The surface that the binder covers on its target, an immunity protein from Enterobacterales, is mostly helical, with smaller contributions from loops and a strand. It mixes charged and polar side chains with aromatic and aliphatic ones. The binder is a nanobody of 123 residues, with three variable loops, CDR1 to CDR3, on a conserved framework.

The target sequence is: MIDLDRLAKEENISDVIAFLVRGEGGFGYPQMDRFFSRHNFSVIGNGEFIRVFEQLRQNGIVVWGDKMLVKKGPNWKEPKFVTEKKYGIE

The starting nanobody is: QVQLVETGGGLVQAGGSLRLSCVASGGTSGIYTMGWFRQAPGKERDFVAGIRWDDGSTYYQDSVKGRFTISRDNAKNTVYLQMNSLKPEDTAVYYCKALLFYGGTPSNYELVWGRGTLVTVSS

The two are predicted to dock like this:
Amino acid sequence: MIDLDRLAKEENISDVIAFLVRGEGGFGYPQMDRFFSRHNFSVIGNGEFIRVFEQLRQNGIVVWGDKMLVKKGPNWKEPKFVTEKKYGIE
Amino acid sequence: QVQLVETGGGLVQAGGSLRLSCVASGGTSGIYTMGWFRQAPGKERDFVAGIRWDDGSTYYQDSVKGRFTISRDNAKNTVYLQMNSLKPEDTAVYYCKALLFYGGTPSNYELVWGRGTLVTVSS
């Protein structure tokens, strides 16, 4: 069982966004916003989430899919906390 | 342009209560979240409580859980912070913040801060 509160609060939100979109189907932007609202609201409330998301999009880490879907971009990389197996994620 | 006005600050003894209000005016149709932050003298502005406008979900900093309650009145575009069991460490200027999200794109957002309202808790 993954500790999502700990992941959302301790990790770089850029890495958390990269993690959320790692699946083949990507991850919806509204669902991403709800994830942070649930597990680390301050980054929503202070605008950090939106600023970091735009940086990742501009840097090719994520791209838009259809209907506000967010997908891996050409410069996407596995987040460090995944490669280090910090939360037992494969 | 959206403007936020806080009211309800003042001087109160430890153990007392205050209710803060924040009224949003202007083009408020895009409100996505609203919340409260506070800044004690010599410290950085810190998150207190927030509310998500679409479903009313609320979130709190751990140090205020069980003592503070955020709520809203959609008809008045107003968010409230009920502060109970106040401690001297709650002394700060309290700021209302709104995040507005326009259109269907995340790059079209606005962050708005209020002017703040002073809360002083005497021992």
């Amino acid at each position: 069982m993954i500790d999502l509160d700990r992941l959302a609060k301790e990790e770089n939100i850029s890495d958390v966004i990269a993690f959320l979109v790692r699946g083949e189907g990507g991850f919806g932007y509204p669902q991403m916003d709800r994830f942070f609202s649930r597990h680390n609201f301050s980054v929503i409330g202070n605008g950090e989430f939106i600023r970091v998301f735009e940086q990742l999009r501009q840097n090719g880490i994520v791209v838009w899919g259809d209907k506000m879907l967010v997908k891996k971009g050409p410069n996407w990389k596995e987040p460090k906390f995944v490669t280090e197996k910090k939360y037992g994620i494969e | 342009q959206v403007q936020l006005v806080e009211t309800g600050g003042g001087l109160v003894q430890a153990g007392g209560s205050l209710r803060l209000s924040c009224v949003a005016s202007g083009g408020t149709s895009g409100i996505y979240t609203m919340g409260w932050f506070r800044q004690a003298p010599g410290k950085e502005r810190d998150f207190v409580a927030g509310i998500r406008w679409d479903d009313g979900s609320t979130y709190y900093q751990d140090s205020v859980k069980g003592r503070f309650t955020i709520s809203r009145d959609n008809a008045k575009n107003t968010v409230y912070l009920q502060m109970n069991s106040l401690k001297p460490e709650d002394t700060a200027v309290y700021y209302c913040k709104a995040l507005l999200f326009y259109g269907g794109t995340p790059s079209n957002y606005e962050l708005v801060w209020g002017r703040g309202t002073l809360v002083t808790v005497s021992s």

Residues are numbered sequentially along each chain, without an antibody numbering scheme. All structures and outcomes here are computed, and none is measured. Each trial changes the best nanobody so far, called the reference, and is compared with it. The first reference is the starting design, which has no reliably modelled position on the target.

Consider first Tyr32Phe/Leu111Trp. Relative to the reference, the predicted affinity is lowered. The pair removes a hydroxyl from CDR1 and puts a bulky indole in CDR3. Neither version docks convincingly, so no contact can be held responsible.

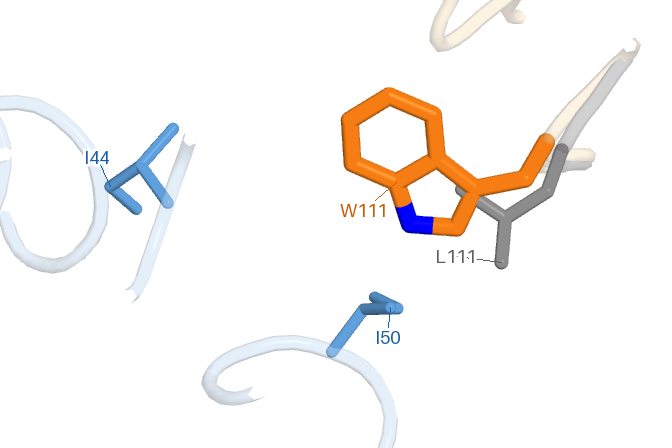
Leu111Trp near target Ile44 and Ile50, with the old binder laid onto the new pose, the old side chain gray, the new one orange and target residues blue. In every panel, a dashed line is a polar contact in that particular model; the discussion ignores those that don't recur across predictions.

After Arg52Leu, the binder is expected to bind more loosely. Leucine removes a positive charge and hydrogen-bond donors from CDR2. The arginine may therefore be useful, although the placement is too uncertain to identify a partner.

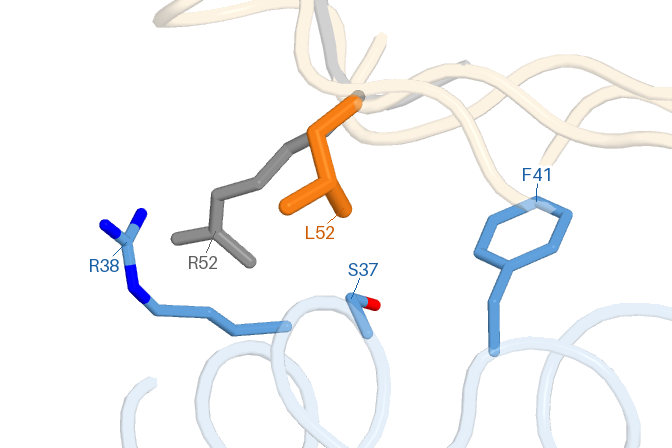
Arg52Leu near target Ser37, Arg38 and Phe41, with the old binder overlaid on the new pose.

Introducing Tyr109Phe brings a predicted decline in binding. This CDR3 position keeps its ring and loses only a hydroxyl, and without a dependable model of the complex the cost is unexplained.

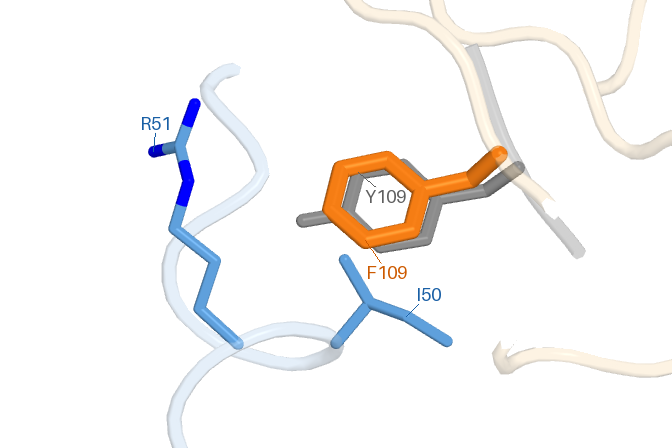
Tyr109Phe beside target Ile50 and Arg51.

With Pro106Thr/Leu111Ile, the computed affinity falls. Both changes put β-branched residues in CDR3, and one removes proline's restraint on the backbone. The loop may change shape, but the docking remains unresolved.

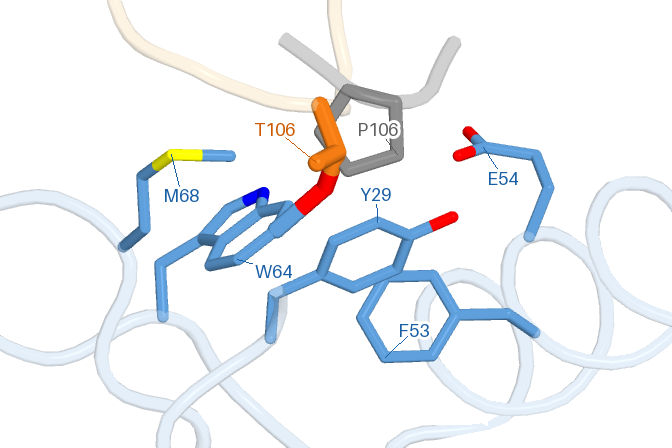
Pro106Thr among target Tyr29, Phe53, Glu54, Trp64 and Met68.

After Lys97Pro/Tyr109Asp, looser binding is predicted. CDR3 loses a positive charge at its base, where proline constrains the backbone, and trades an aromatic ring for a carboxylate. No trustworthy contacts distinguish these effects.

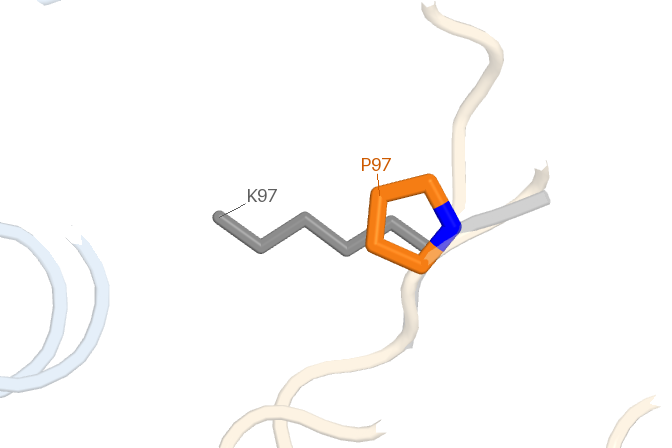
Lys97Pro, with the old binder overlaid on the new pose and no target residue close enough to draw.

Introducing Tyr32Phe/Ser107Gln gives a decline in modelled binding. The CDR1 hydroxyl is again removed, now alongside a longer polar side chain in CDR3. The orientation is still uncertain, and either change could be responsible.

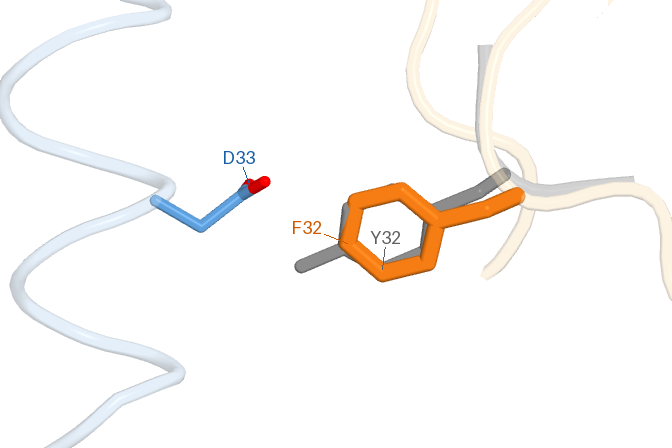
Tyr32Phe beside target Asp33.

Consider Gly104Thr. The predicted affinity is neither appreciably raised nor lowered. CDR3 appears to tolerate a small side chain in place of this glycine, though the binder finds no definite position. The reference is kept.

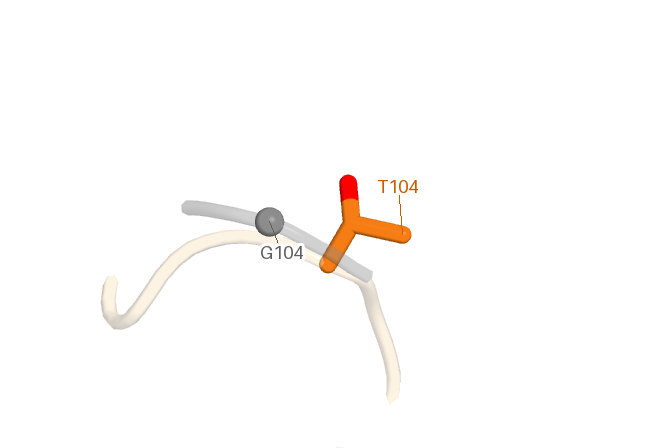
Gly104Thr, with no target residue close enough to draw.

After Arg52Asn/Leu111Gln, the binder is expected to hold less tightly. Neutral amides replace a charge in CDR2 and a hydrophobic group in CDR3. This agrees with the earlier cost of replacing Arg52, but the second change and the unsettled geometry prevent attribution.

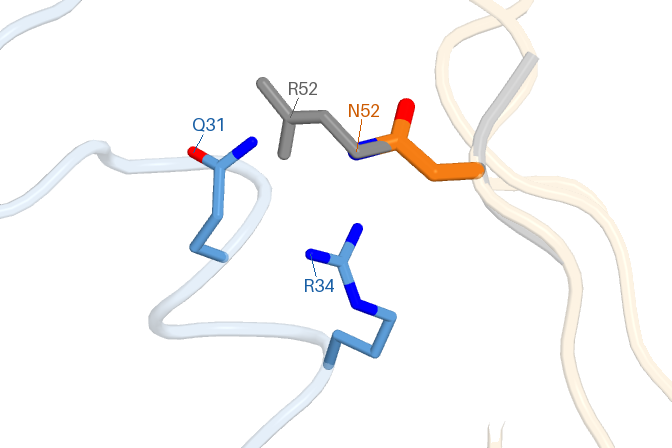
Arg52Asn near target Gln31 and Arg34, with the old binder overlaid on the new pose.

Introducing Tyr32Phe/Lys97Arg leads to a predicted loss of binding. Arginine keeps the charge at the base of CDR3 in a bulkier form, and the complex stays poorly defined. Every variant carrying Phe32 has fared worse, but always with an accompanying change.

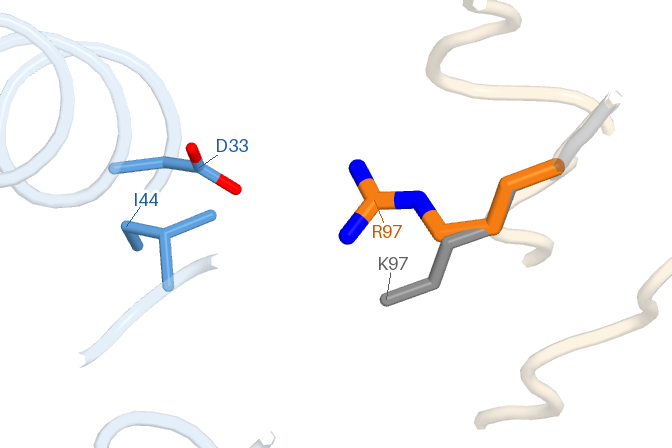
Lys97Arg near target Asp33 and Ile44, with the old binder overlaid on the new pose.

For Tyr59Arg/Leu111Pro, the computed affinity is lower. CDR2 exchanges a ring for a flexible cation, while CDR3 loses a backbone hydrogen-bond donor. There is no credible interface from which to read a cause.

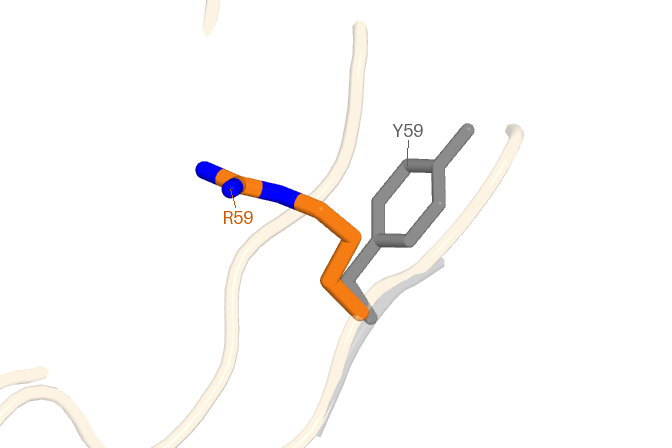
Tyr59Arg, with the old binder overlaid on the new pose and no target residue close enough to draw.

After Asp55Pro, the binder is predicted to bind much as before. Removing this CDR2 charge and stiffening the backbone leaves the docking undetermined, and the starting design remains the reference.

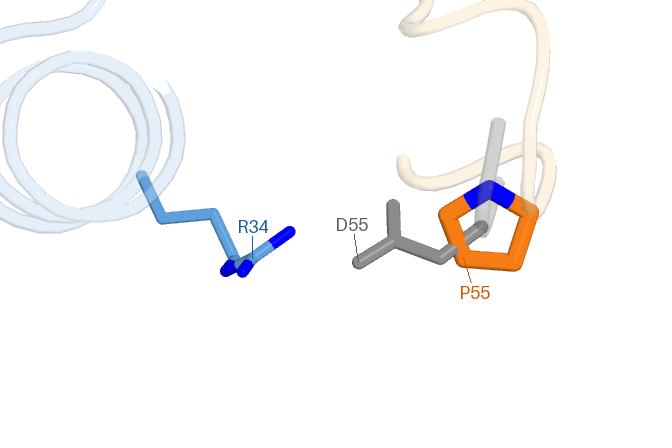
Asp55Pro near target Arg34.

Introducing Tyr32His/Tyr59His brings a predicted improvement in binding. The nanobody now adopts a well-defined position, with His32 in CDR1 hydrogen bonding to target Asp33 and His59 in CDR2 lying against target Phe41. Histidine is smaller than tyrosine and offers both a flat face and ring nitrogens, which plausibly suits a helix bearing acidic and aromatic groups. The contributions cannot be separated, and both changes enter the reference.

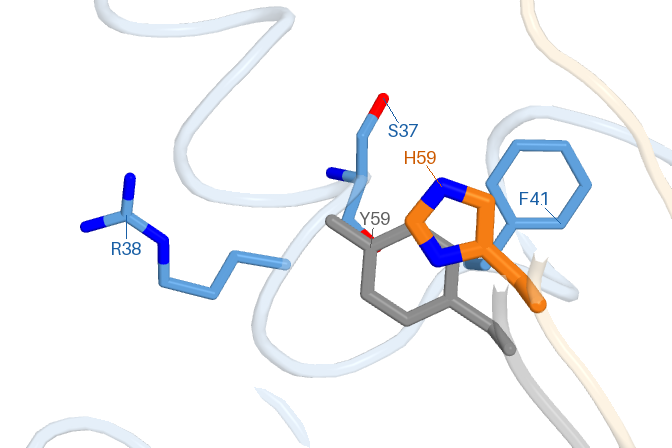
Tyr59His beside target Ser37, Arg38 and Phe41.

Consider Thr33Ile. Relative to the new reference, the predicted affinity is raised. The CDR1 threonine touches target Phe41, whereas isoleucine reaches both Phe41 and Ile44. It keeps the branched shape while replacing a hydroxyl with more hydrocarbon, and so probably covers this hydrophobic patch better.

Elsewhere, binder His59 gains contact with target Ser37, and binder Ser107 forms a hydrogen bond to target Trp64. Binder Lys97 leaves target Gly45 and comes near target Arg51, a potentially repulsive pairing. Ile33 is carried forward.

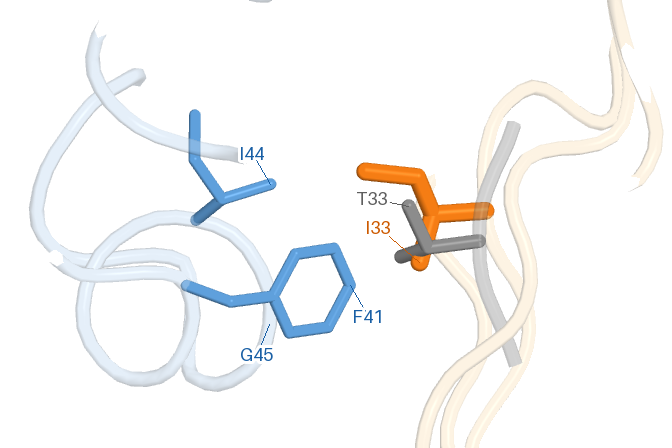
Thr33Ile beside target Phe41, Ile44 and Gly45.

After Ser107Tyr/Leu111Phe, the binder is expected to bind more loosely. Ser107 in CDR3 hydrogen bonds to target Glu54, Arg57 and Trp64, but tyrosine only rests against Trp64. Its hydroxyl presumably lies too far from the backbone to take the serine's place. At binder position 111, contact with target Gly47 persists while Ile50 replaces Arg51 as a partner.

Binder Arg52 gains packing against target Arg34 and Ser37, and binder Lys97 trades packing on target Asn46 for a hydrogen bond to the Gly45 backbone. Framework residues Phe37 and Phe47 lose contact with target Gly45 and Ser42, respectively. The lost serine bonds are a plausible cause, although neither change is tested alone.

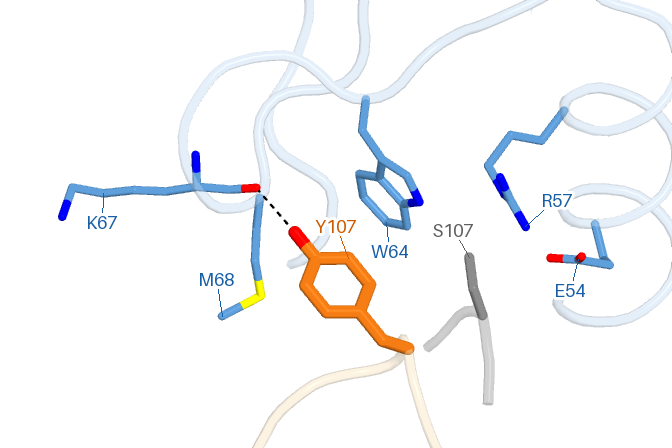
Ser107Tyr among target Glu54, Arg57, Trp64, Lys67 and Met68.

Introducing Asp54Glu/Gly104Asn produces a large decline in predicted binding. The longer acid in CDR2 retains the salt bridge to target Arg34, and the CDR3 asparagine, like the glycine, only grazes target Met68. Further away, binder Tyr109 and Leu111 both lose contact with target Arg51. These differences hardly explain so large an effect. The earlier tolerance of Thr104, albeit in a poorly docked design, also cautions against assuming that glycine is essential.

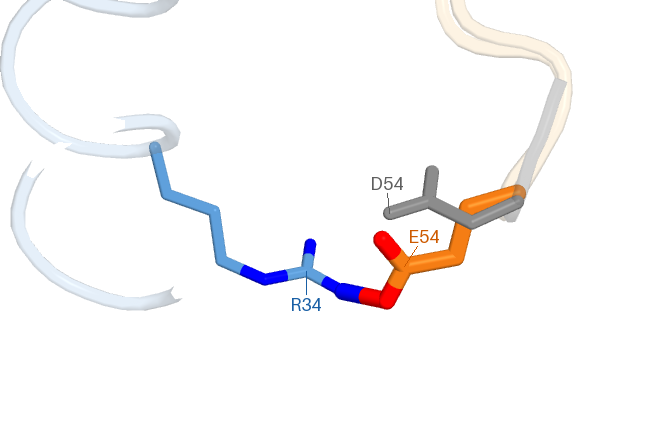
Asp54Glu beside target Arg34.

With Lys97Ile/Tyr109Arg, the computed affinity drops sharply. In the reference, binder Lys97 lies against target Asn46 and hydrogen bonds to its backbone, while binder Tyr109 spreads over target Ile50, Arg51 and Glu54. The variant can no longer be placed reliably. Isoleucine cannot make the lysine's hydrogen bond, and arginine replaces a broad ring with a positive charge that may be repelled by target Arg51. Either could contribute.

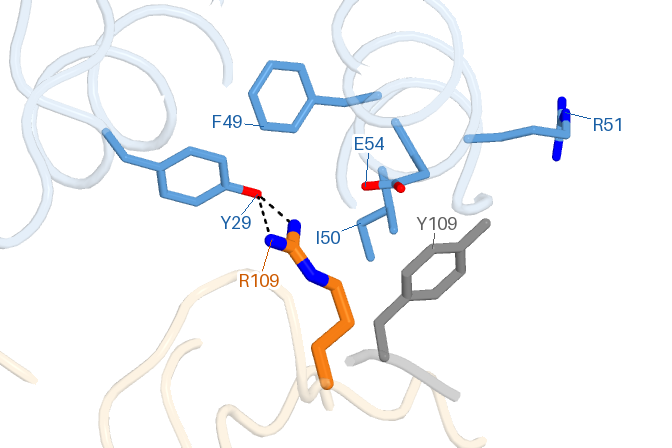
Tyr109Arg near target Tyr29, Phe49, Ile50, Arg51 and Glu54.

After Lys97Ser/Leu111Phe, the binder is predicted to bind much more tightly. Serine gives up the lysine's contacts with target Asn46 and hydrogen bonds to the backbone of target Gly45, removing the positive charge near target Arg51. Where binder Leu111 touches target Gly47 and Arg51, phenylalanine lies across Gly45, Asn46 and Gly47. Glycines leave their backbone exposed, offering a suitable surface for a flat ring.

Binder Phe37, Leu99 and Trp113 gain contacts with target Ser42, Ile50 and Asn46, respectively, while binder Tyr109 loses Arg51. Since Phe111 also appears in an unsuccessful pair, it does not guarantee a gain. The shorter, uncharged residue at position 97 may let this part of CDR3 settle closer. Both changes are carried forward.

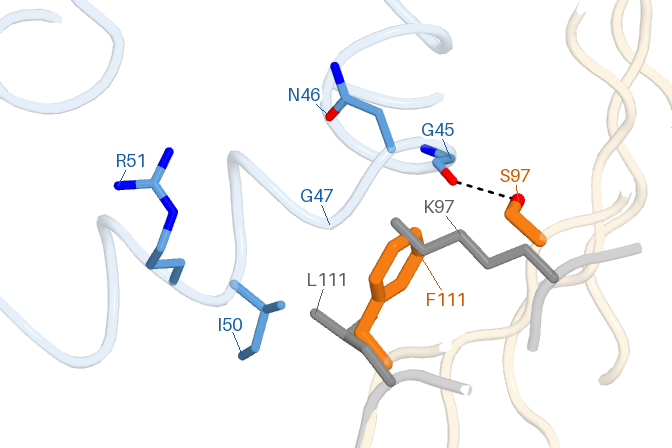
Lys97Ser/Leu111Phe beside target Gly45, Asn46, Gly47, Ile50 and Arg51.

Introducing Tyr109Val/Phe111Asn causes a steep decline in modelled binding. Valine still touches target Ile50 but no longer reaches Glu54. Asparagine hydrogen bonds to the backbone of target Gly47 in place of the ring's packing across Gly45 to Gly47. Binder Ser97 also loses its bond to target Gly45, and binder Ser107 its bonds to target Glu54 and Arg57. Together, the two rings thus appear to support neighboring polar contacts as well as covering the surface.

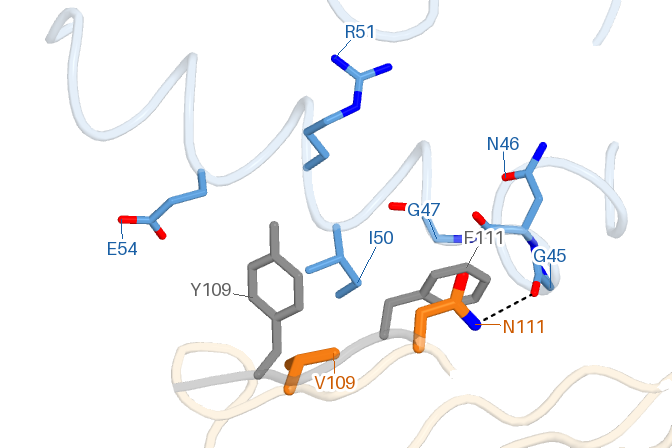
Tyr109Val/Phe111Asn near target Gly45, Asn46, Gly47, Ile50, Arg51 and Glu54.

Consider His59Tyr/Tyr109Phe. The predicted affinity is essentially unchanged. Tyrosine in CDR2 preserves packing against target Ser37 and Phe41 but lacks the histidine's hydrogen bond to the Ser37 backbone. Phenylalanine in CDR3 retains target Ile50 and Glu54 and adds Arg51. Unless opposing effects cancel, the rings seem to matter more than their polar groups here, although Tyr109Phe alone is unfavorable in the starting design. The reference is retained.

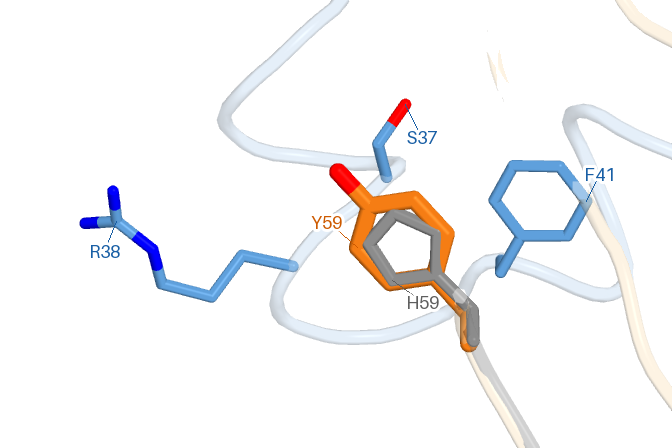
His59Tyr beside target Ser37, Arg38 and Phe41.

The best design overall is Tyr32His/Thr33Ile/Tyr59His/Lys97Ser/Leu111Phe, which has a confidently modelled interface and is predicted to bind far better than the start.

Its sequence is: QVQLVETGGGLVQAGGSLRLSCVASGGTSGIHIMGWFRQAPGKERDFVAGIRWDDGSTHYQDSVKGRFTISRDNAKNTVYLQMNSLKPEDTAVYYCSALLFYGGTPSNYEFVWGRGTLVTVSS

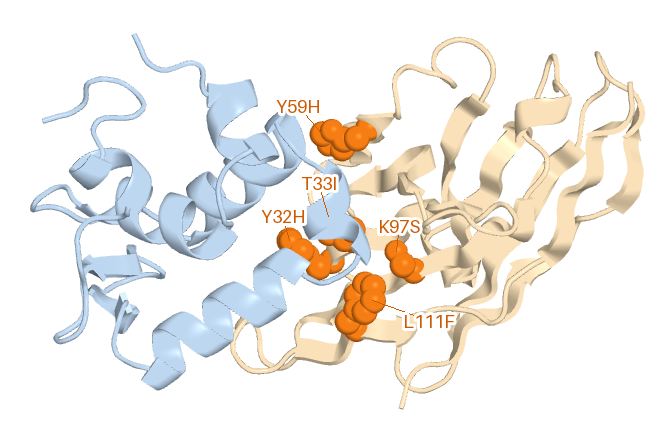
The final complex, with the target pale blue, the binder pale orange and side chains that differ from the start as orange spheres.

Taken together, the predictions favor a binder that covers the target's hydrophobic side chains and exposed backbone while pairing with the polar groups around them. Target Phe41 takes a branched aliphatic residue at binder position 33, which also reaches target Ile44, together with a ring at position 59 and the framework's Phe47. The target's Gly45 to Gly47 stretch suits a small, neutral hydrogen-bond donor at position 97 paired with an aromatic at 111, flanked by framework Phe37 and Trp113. Target Ile50 is covered by binder Leu99, Phe101 and a ring at 109, while binder Pro106 sits against target Tyr29, Trp64 and Met68.

Among the polar contacts, the models favor binder His32 and Arg52 facing target Asp33, binder Asp54 facing target Arg34, and a small hydroxyl at position 107 among target Glu54, Arg57 and Trp64. They disfavor replacing Arg52 with leucine and, on the less direct evidence of paired changes, placing positive charge near target Arg51, putting a bulky ring at 107, or giving up the aromatic side chains at 109 and 111.